A methionine on a helix of bacterial acylphosphatase sits in the middle of the site considered here, between a valine on the same helix and a β-strand whose backbone is open to pairing. The binder is a nanobody, and both chains are numbered sequentially, not by an antibody scheme.

Target sequence: MVVHLIISGRVQGVGYRQWLRRQAEARGVSGWVRNRLDETVEAVLAGEAAAVEAVAVAAMNGPLGAKVDRIDRRPAEAGAWNEGAQQQGFEIRPTV

Starting nanobody: EVQLVESGGGLVQAGGSLRLSCVASGIIVRNNALAWYRQPPGNERDWVATINKKAIMIADSVKGRFTVSRDNAKNTLYLQMNSLEPEDTATYYCWDYDSDIWGQGTLVTVSS

Here is the predicted structure of the unmutated complex.
Amino acid sequence: MVVHLIISGRVQGVGYRQWLRRQAEARGVSGWVRNRLDETVEAVLAGEAAAVEAVAVAAMNGPLGAKVDRIDRRPAEAGAWNEGAQQQGFEIRPTV
Amino acid sequence: EVQLVESGGGLVQAGGSLRLSCVASGIIVRNNALAWYRQPPGNERDWVATINKKAIMIADSVKGRFTVSRDNAKNTLYLQMNSLEPEDTATYYCWDYDSDIWGQGTLVTVSS
């Protein structure tokens, strides 16, 4: 299962990306997270369906100091998001 | 015991609107993560939206057409569906994340 998230609210400058990486790692979810210049956070979550859902629900809460208003979610193509047998871990990518 | 009961499905013309309800008992809608799923005929269940205490997560494919809300006094979750298309034809389910309990579903049929 691979999902793409756009996370809106007070979500930059509050430790959100590092916190989300910890949530993903704790559940064996692969992918990445980054800030966007439009002040949103963008993430890709890849892994077992139940684990991906757990990280996505956690993302709705965010860390202390964050205020998530909305998450826009769509399925992601496995090849386009580095999903596959060789993809390992969860990374923080440069701001775009 | 957690129980979820959907209602409000029916037959509607393309371009029309429906509001689905999910009445909950055994949980408090305000405090729980609740989701809408749909199952098109002959297909797998697809996630539509999730709401929890803090935020709403919505499928990009229905963003702008579907709205999730709740009425805490009635312990009820809503799905407002506007600009319906035949592709929205499905059985719609309410789901509670913590208990993993599903409702029985309500059928929405969108005709052209």
């Amino acid at each position: 299962m691979v999902v793409h998230l756009i996370i809106s609210g007070r979500v930059q400058g509050v430790g959100y990306r590092q916190w989300l990486r910890r949530q993903a790692e704790a559940r064996g979810v692969s992918g990445w997270v980054r800030n966007r210049l439009d002040e949103t956070v963008e993430a890709v979550l890849a892994g077992e369906a139940a684990a991906v859902e757990a990280v996505a629900v956690a993302a709705m809460n965010g860390p202390l100091g964050a205020k998530v208003d909305r998450i826009d979610r769509r399925p992601a193509e496995a090849g386009a998001w580095n999903e596959g047998a060789q993809q390992q871990g969860f990374e923080i990518r440069p701001t775009v | 015991e957690v129980q979820l009961v959907e209602s409000g499905g029916g037959l509607v013309q393309a371009g029309g609107s429906l509001r689905l309800s999910c009445v909950a008992s055994g949980i408090i809608v305000r405090n729980n993560a609740l989701a809408w799923y749909r199952q098109p005929p002959g297909n797998e269940r697809d996630w539509v939206a999730t709401i929890n205490k803090k935020a709403i997560m919505i499928a990009d494919s229905v963003k702008g057409r579907f709205t999730v809300s709740r009425d805490n006094a009635k312990n009820t979750l809503y799905l407002q569906m506007n600009s319906l298309e035949p592709e929205d034809t499905a059985t719609y389910y309410c789901w509670d994340y913590d208990s993993d309990i599903w409702g029985q579903g309500t059928l929405v049929t969108v005709s052209s």

All structures and binding outcomes described here are computed, and none is measured.

At the start, the binder's CDR2 surrounds that methionine, target Met60, with Thr50, Asn52, Ala55 and Met57. Binder Ile56, Ile58 and Asp60 form backbone hydrogen bonds with the target strand at Ile71 and Arg73, while Tyr97 of CDR3 rests on target Val57. Each variant is made from the best design so far, called the template, and compared with it.

## Variant 1: D98N

With D98N, the modelled interface improves. The mutation removes a negative charge from CDR3, but neither side chain makes steady contact with the target, so the contacts do not explain the gain. Asn98 enters the template.

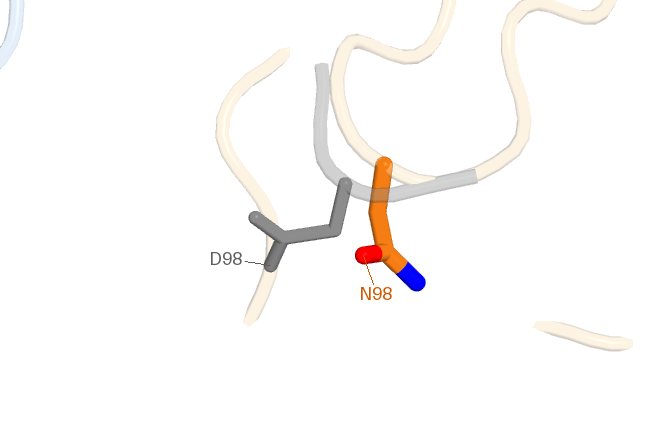
D98N, with the old side chain gray and the new one orange; target residues, blue in other close-ups, are too distant to appear. The close-ups each come from a single predicted structure, whose polar contacts are dashed; only those that persist from model to model count as bonds in the text.

## Variant 2: I56L/I58L/Y97W

I56L/I58L/Y97W comes out behind in the prediction. Both CDR2 leucines keep the backbone pairing, and Leu56 adds a bond to target Asp69. Trp97 lies against target Glu53, Ala54 and Val57 but lacks the hydrogen bond that the template's tyrosine makes to Glu53. That loss may matter, as may replacing two strand-favoring isoleucines. The template is unchanged.

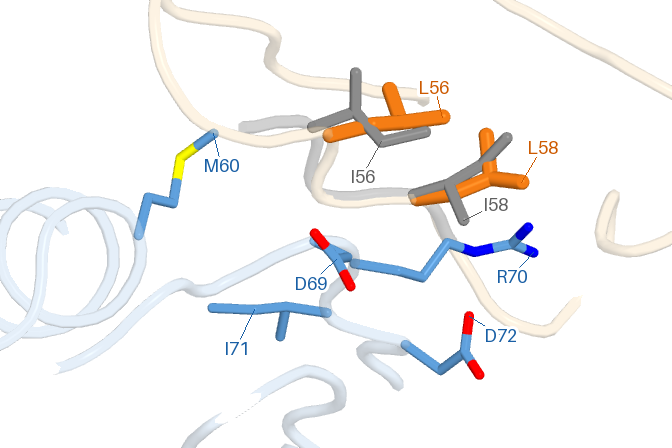
I58L and I56L beside target Met60 and Asp69 through Asp72.

## Variant 3: N52G/K54R/Y97W

N52G/K54R/Y97W is expected to be a much weaker binder and is set aside. It cannot be placed reliably on the target, so only the old contacts are available. Binder Asn52 touches target Met60 and hydrogen-bonds to Asn61, against which binder Lys54 also rests. Glycine would give up the asparagine's side-chain contacts, a plausible cause, though the other mutations may contribute.

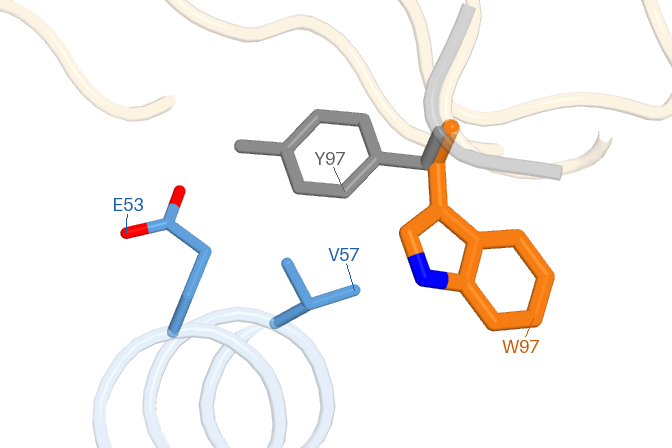
Y97W laid onto the template's pose, near target Glu53 and Val57.

## Variant 4: A55Y/M57I/I58W

A55Y/M57I/I58W is predicted to destabilize the complex severely, and no dependable binding mode emerges. In the template, Ala55 fits against target Met60 and Val68, while Met57 reaches between helix and strand to target Ala56, Met60, Ile71 and Arg73. Two large rings and a branched replacement for methionine probably cannot reproduce this fit.

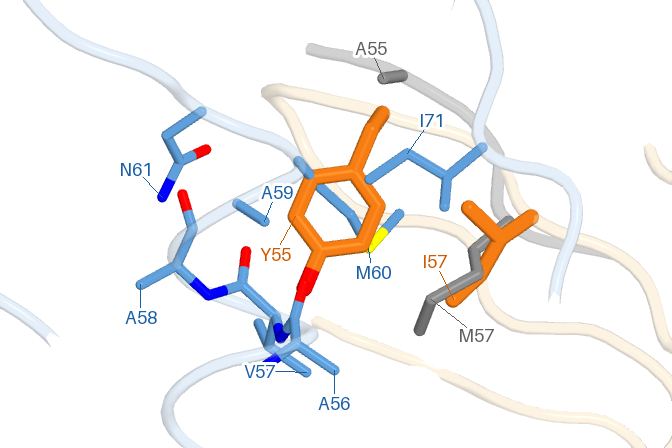
M57I and A55Y superposed on the template's pose, with target Ala56 through Asn61 and Ile71.

## Variant 5: R30E/A33V/I56V

R30E/A33V/I56V comes out ahead in the prediction. In CDR1, Val33 packs against target Val57, which alanine only grazes, while position 30 has no steady contact before or after. Val56 keeps the backbone bond to target Ile71 and adds one to Asp69. Binder Ala55 also gains contact with Asp69, and Lys54 leaves target Asn61. Fuller hydrophobic packing and longer strand pairing could each explain the gain. All three mutations are carried forward.

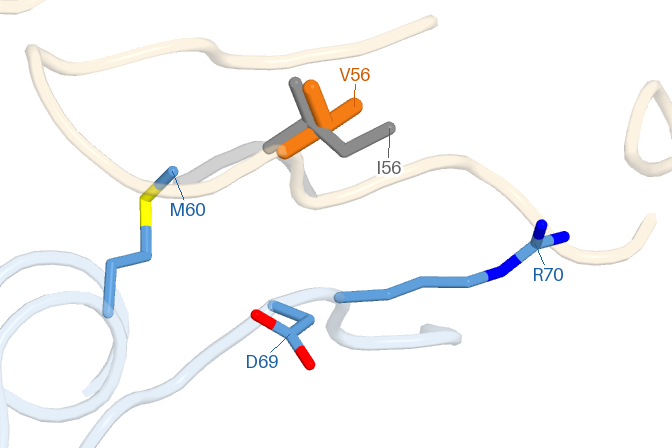
I56V with target Met60, Asp69 and Arg70.

## Variant 6: I28T/N32S/K53R

I28T/N32S/K53R leaves the prediction about level. None of these CDR1 and CDR2 positions engages the target steadily in either design. A new contact between binder Val56 and target Arg70 brings no evident benefit, and the template stands.

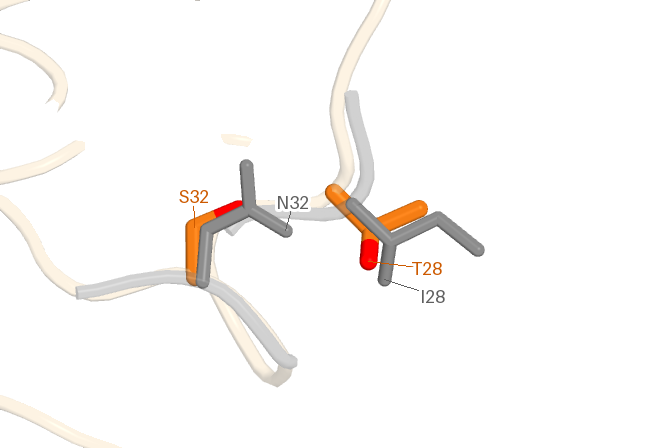
I28T and N32S, with no target residue near enough to draw.

## Variant 7: I51H/I58T/A59G

The modelled interface deteriorates sharply with I51H/I58T/A59G. These CDR2 positions keep their contacts: 51 and 59 still only brush target Met60 and Arg73, respectively, and Thr58 retains the backbone bonds. Elsewhere, binder Ala55 parts from target Asp69, and binder Lys63 from target Arg70. Such modest shifts hardly explain the result; replacing two isoleucines with polar residues may unsettle the nanobody's own packing.

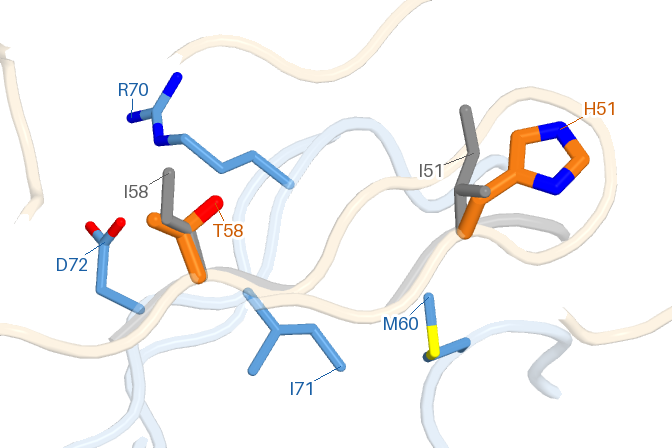
I58T and I51H near target Met60, Arg70, Ile71 and Asp72.

## Variant 8: N31D

N31D makes no appreciable difference to predicted binding and is not kept. This CDR1 position has no lasting target contact, whether neutral or charged. Framework Lys63 moves away from the similarly charged target Arg70, without apparent net advantage.

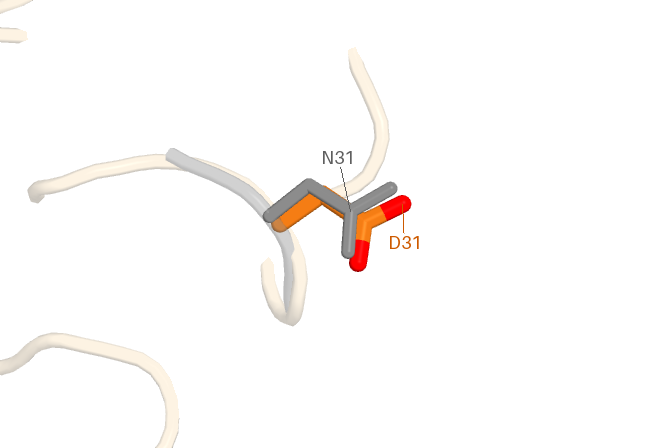
N31D, with no target residue within drawing range.

## Variant 9: M57L

M57L is predicted to destabilize the complex greatly, leaving no trustworthy docked structure. This single mutation isolates the methionine that bridges the target's helix and strand. Leucine is hydrophobic and similar in size, but shorter and branched, which suggests that the site depends on methionine's reach and flexibility.

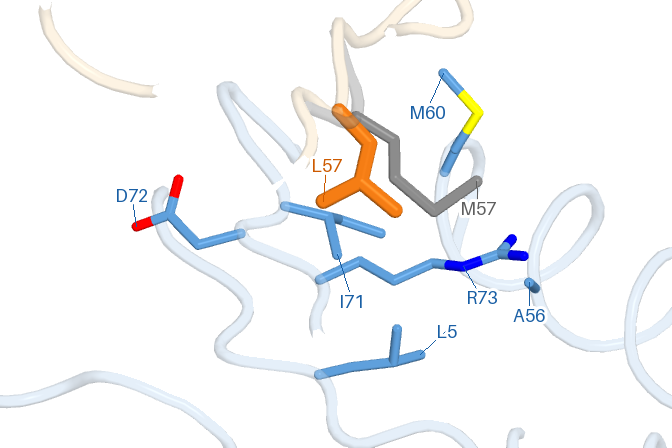
M57L laid onto the template's pose, among target Leu5, Ala56, Met60, Ile71 and Arg73.

## Variant 10: I28T

On its own, I28T is expected to bind about as well as the template, which keeps Ile28. Neither side chain holds a target contact, consistent with variant 6. Binder Lys63 again loses its packing against target Arg70 at little apparent cost.

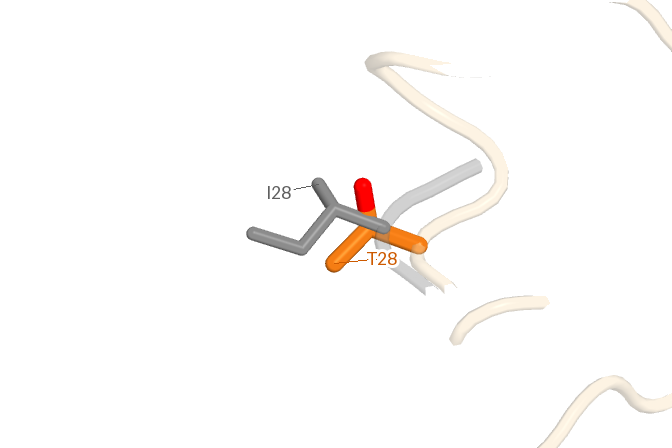
I28T, with no target residue close enough to show.

## Variant 11: T50F

T50F falls far behind in the prediction. Threonine at this CDR2 position touches target Met60, whereas phenylalanine also reaches Glu53 and Val57; binder Lys63 meanwhile loses contact with target Arg70. The ring may crowd the helix or its own neighbors. Touching more residues does not necessarily mean fitting better.

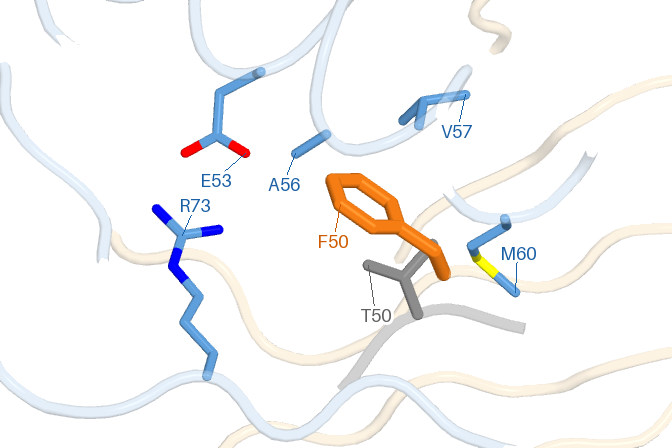
T50F facing target Glu53, Ala56, Val57, Met60 and Arg73.

## Variant 12: A55L/V56Q/M57D

A55L/V56Q/M57D is expected to be a far weaker binder, with no reliable placement on the target. Aspartate would put a short, charged group where binder Met57 meets largely nonpolar surroundings. Leucine might also crowd target Met60 and Val68, and glutamine might support strand pairing less well than valine, but the effects cannot be separated.

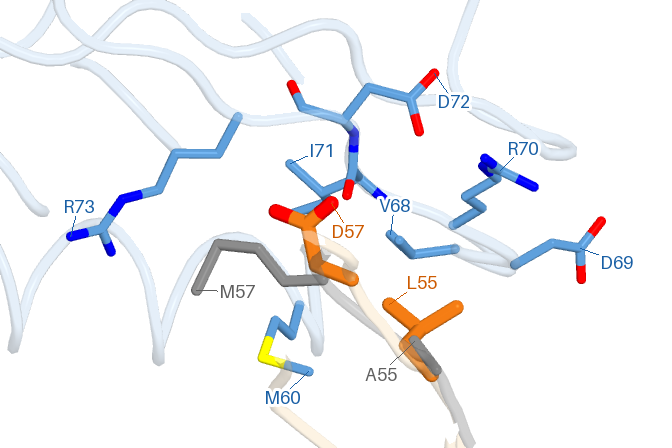
M57D and A55L overlaid on the template's pose, with target Met60 and Val68 through Arg73.

## Variant 13: M57Y

With M57Y, the modelled interface deteriorates drastically, and the binding mode becomes uncertain. Tyrosine has ample length, but its rigid ring probably cannot follow methionine's path between target Met60 and Ile71. Together with M57L, this points to a requirement of shape.

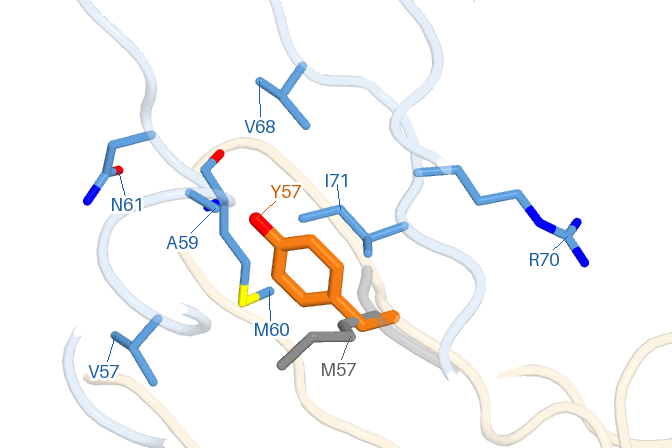
M57Y laid onto the template's pose, near target Val57, Met60, Asn61, Val68 and Ile71.

## Variant 14: L34M/N52F/V56I

The prediction puts L34M/N52F/V56I far behind, with no convincing complex. Leu34 has no steady target contact, and Ile56 is compatible with the pose in earlier templates. Suspicion therefore falls on Phe52, which adds bulk beside target Met60 and cannot make the side-chain hydrogen bond to Asn61, although an internal effect of Met34 remains possible.

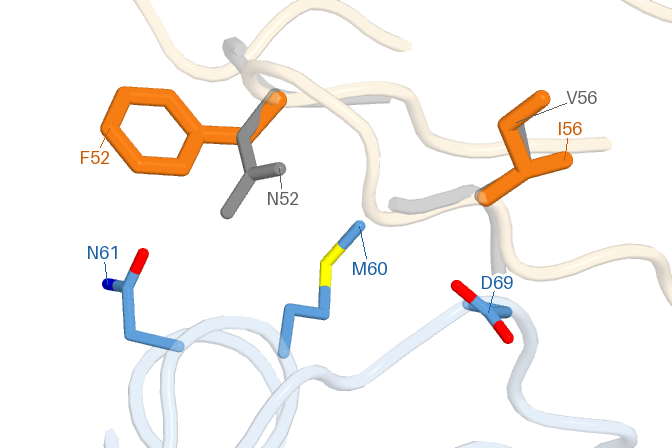
N52F and V56I superposed on the template's pose, with target Met60, Asn61 and Asp69.

## Variant 15: I28T/L34M/I58L

I28T/L34M/I58L is expected to be a weaker binder. The two CDR1 positions stay out of steady contact and Leu58 preserves the backbone bonds, but binder Ala55 loses its packing against target Met60. Since I28T alone is neutral, Met34 or Leu58 is the likelier cause, perhaps through a shift in CDR2.

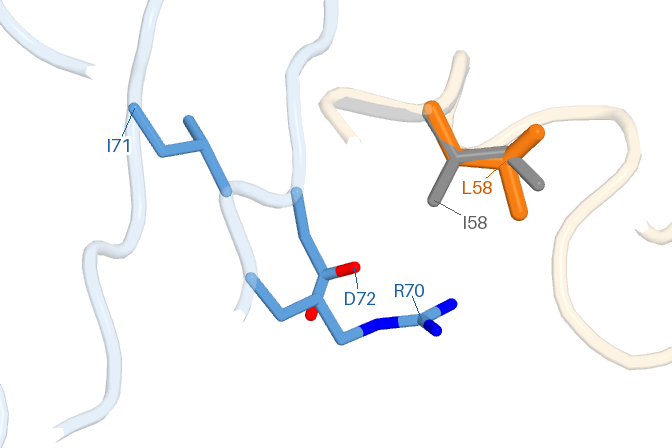
I58L alongside target Arg70, Ile71 and Asp72.

## Variant 16: A59G/Y97R/D100K

A59G/Y97R/D100K is predicted to stabilize the complex, and all three mutations are kept. Arg97 takes over tyrosine's contact with target Val57, position 59 still only skims target Arg73, and position 100 remains without a steady partner. Binder Lys63 no longer packs against target Arg70. A more positive CDR3 may suit the nearby target Glu53, but no new salt bridge appears to support that inference.

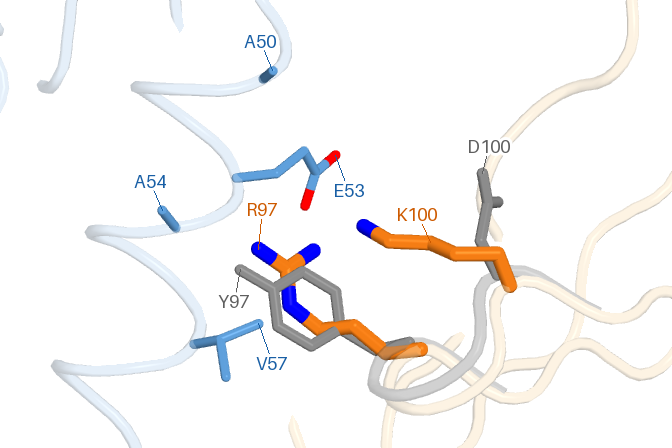
Y97R and D100K with target Ala50, Glu53, Ala54 and Val57.

## The resulting design

Variant 16 is the best overall. It carries R30E/A33V/I56V/A59G/Y97R/D98N/D100K, has a confidently modelled interface, and is expected to bind far more strongly than the starting nanobody.

Final sequence: EVQLVESGGGLVQAGGSLRLSCVASGIIVENNVLAWYRQPPGNERDWVATINKKAVMIGDSVKGRFTVSRDNAKNTLYLQMNSLEPEDTATYYCWDRNSKIWGQGTLVTVSS

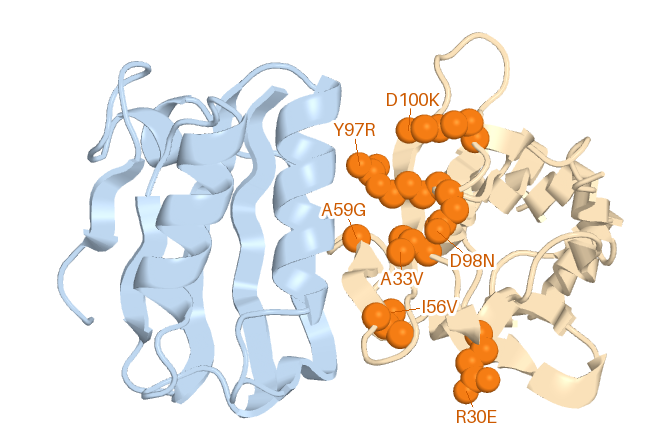
The final complex, with the target pale blue, the binder pale orange and side chains that differ from the start as orange spheres.

## What the target asks of a binder

The predictions favor a binder that pairs its backbone at positions 56, 58 and 60 with target Asp69, Ile71 and Arg73. The best design uses β-branched, hydrophobic Val56 and Ile58 here, flanked by framework Trp47 against target Arg73 and a salt bridge from Lys63 to target Asp72. Around target Met60, the clearest preferences are for flexible Met57 and compact Thr50, accompanied by small Ala55 and by Asn52, which hydrogen-bonds to target Asn61. Binder Val33 and Arg97 cover target Val57, and both favorable changes involving CDR3 make that loop less acidic.

The predictions argue against a branched or aromatic side chain at binder position 57 and a large ring at 50. Replacing Asn52 or Ile58, or enlarging Ala55, also appears unfavorable, though that evidence comes only from combined mutations.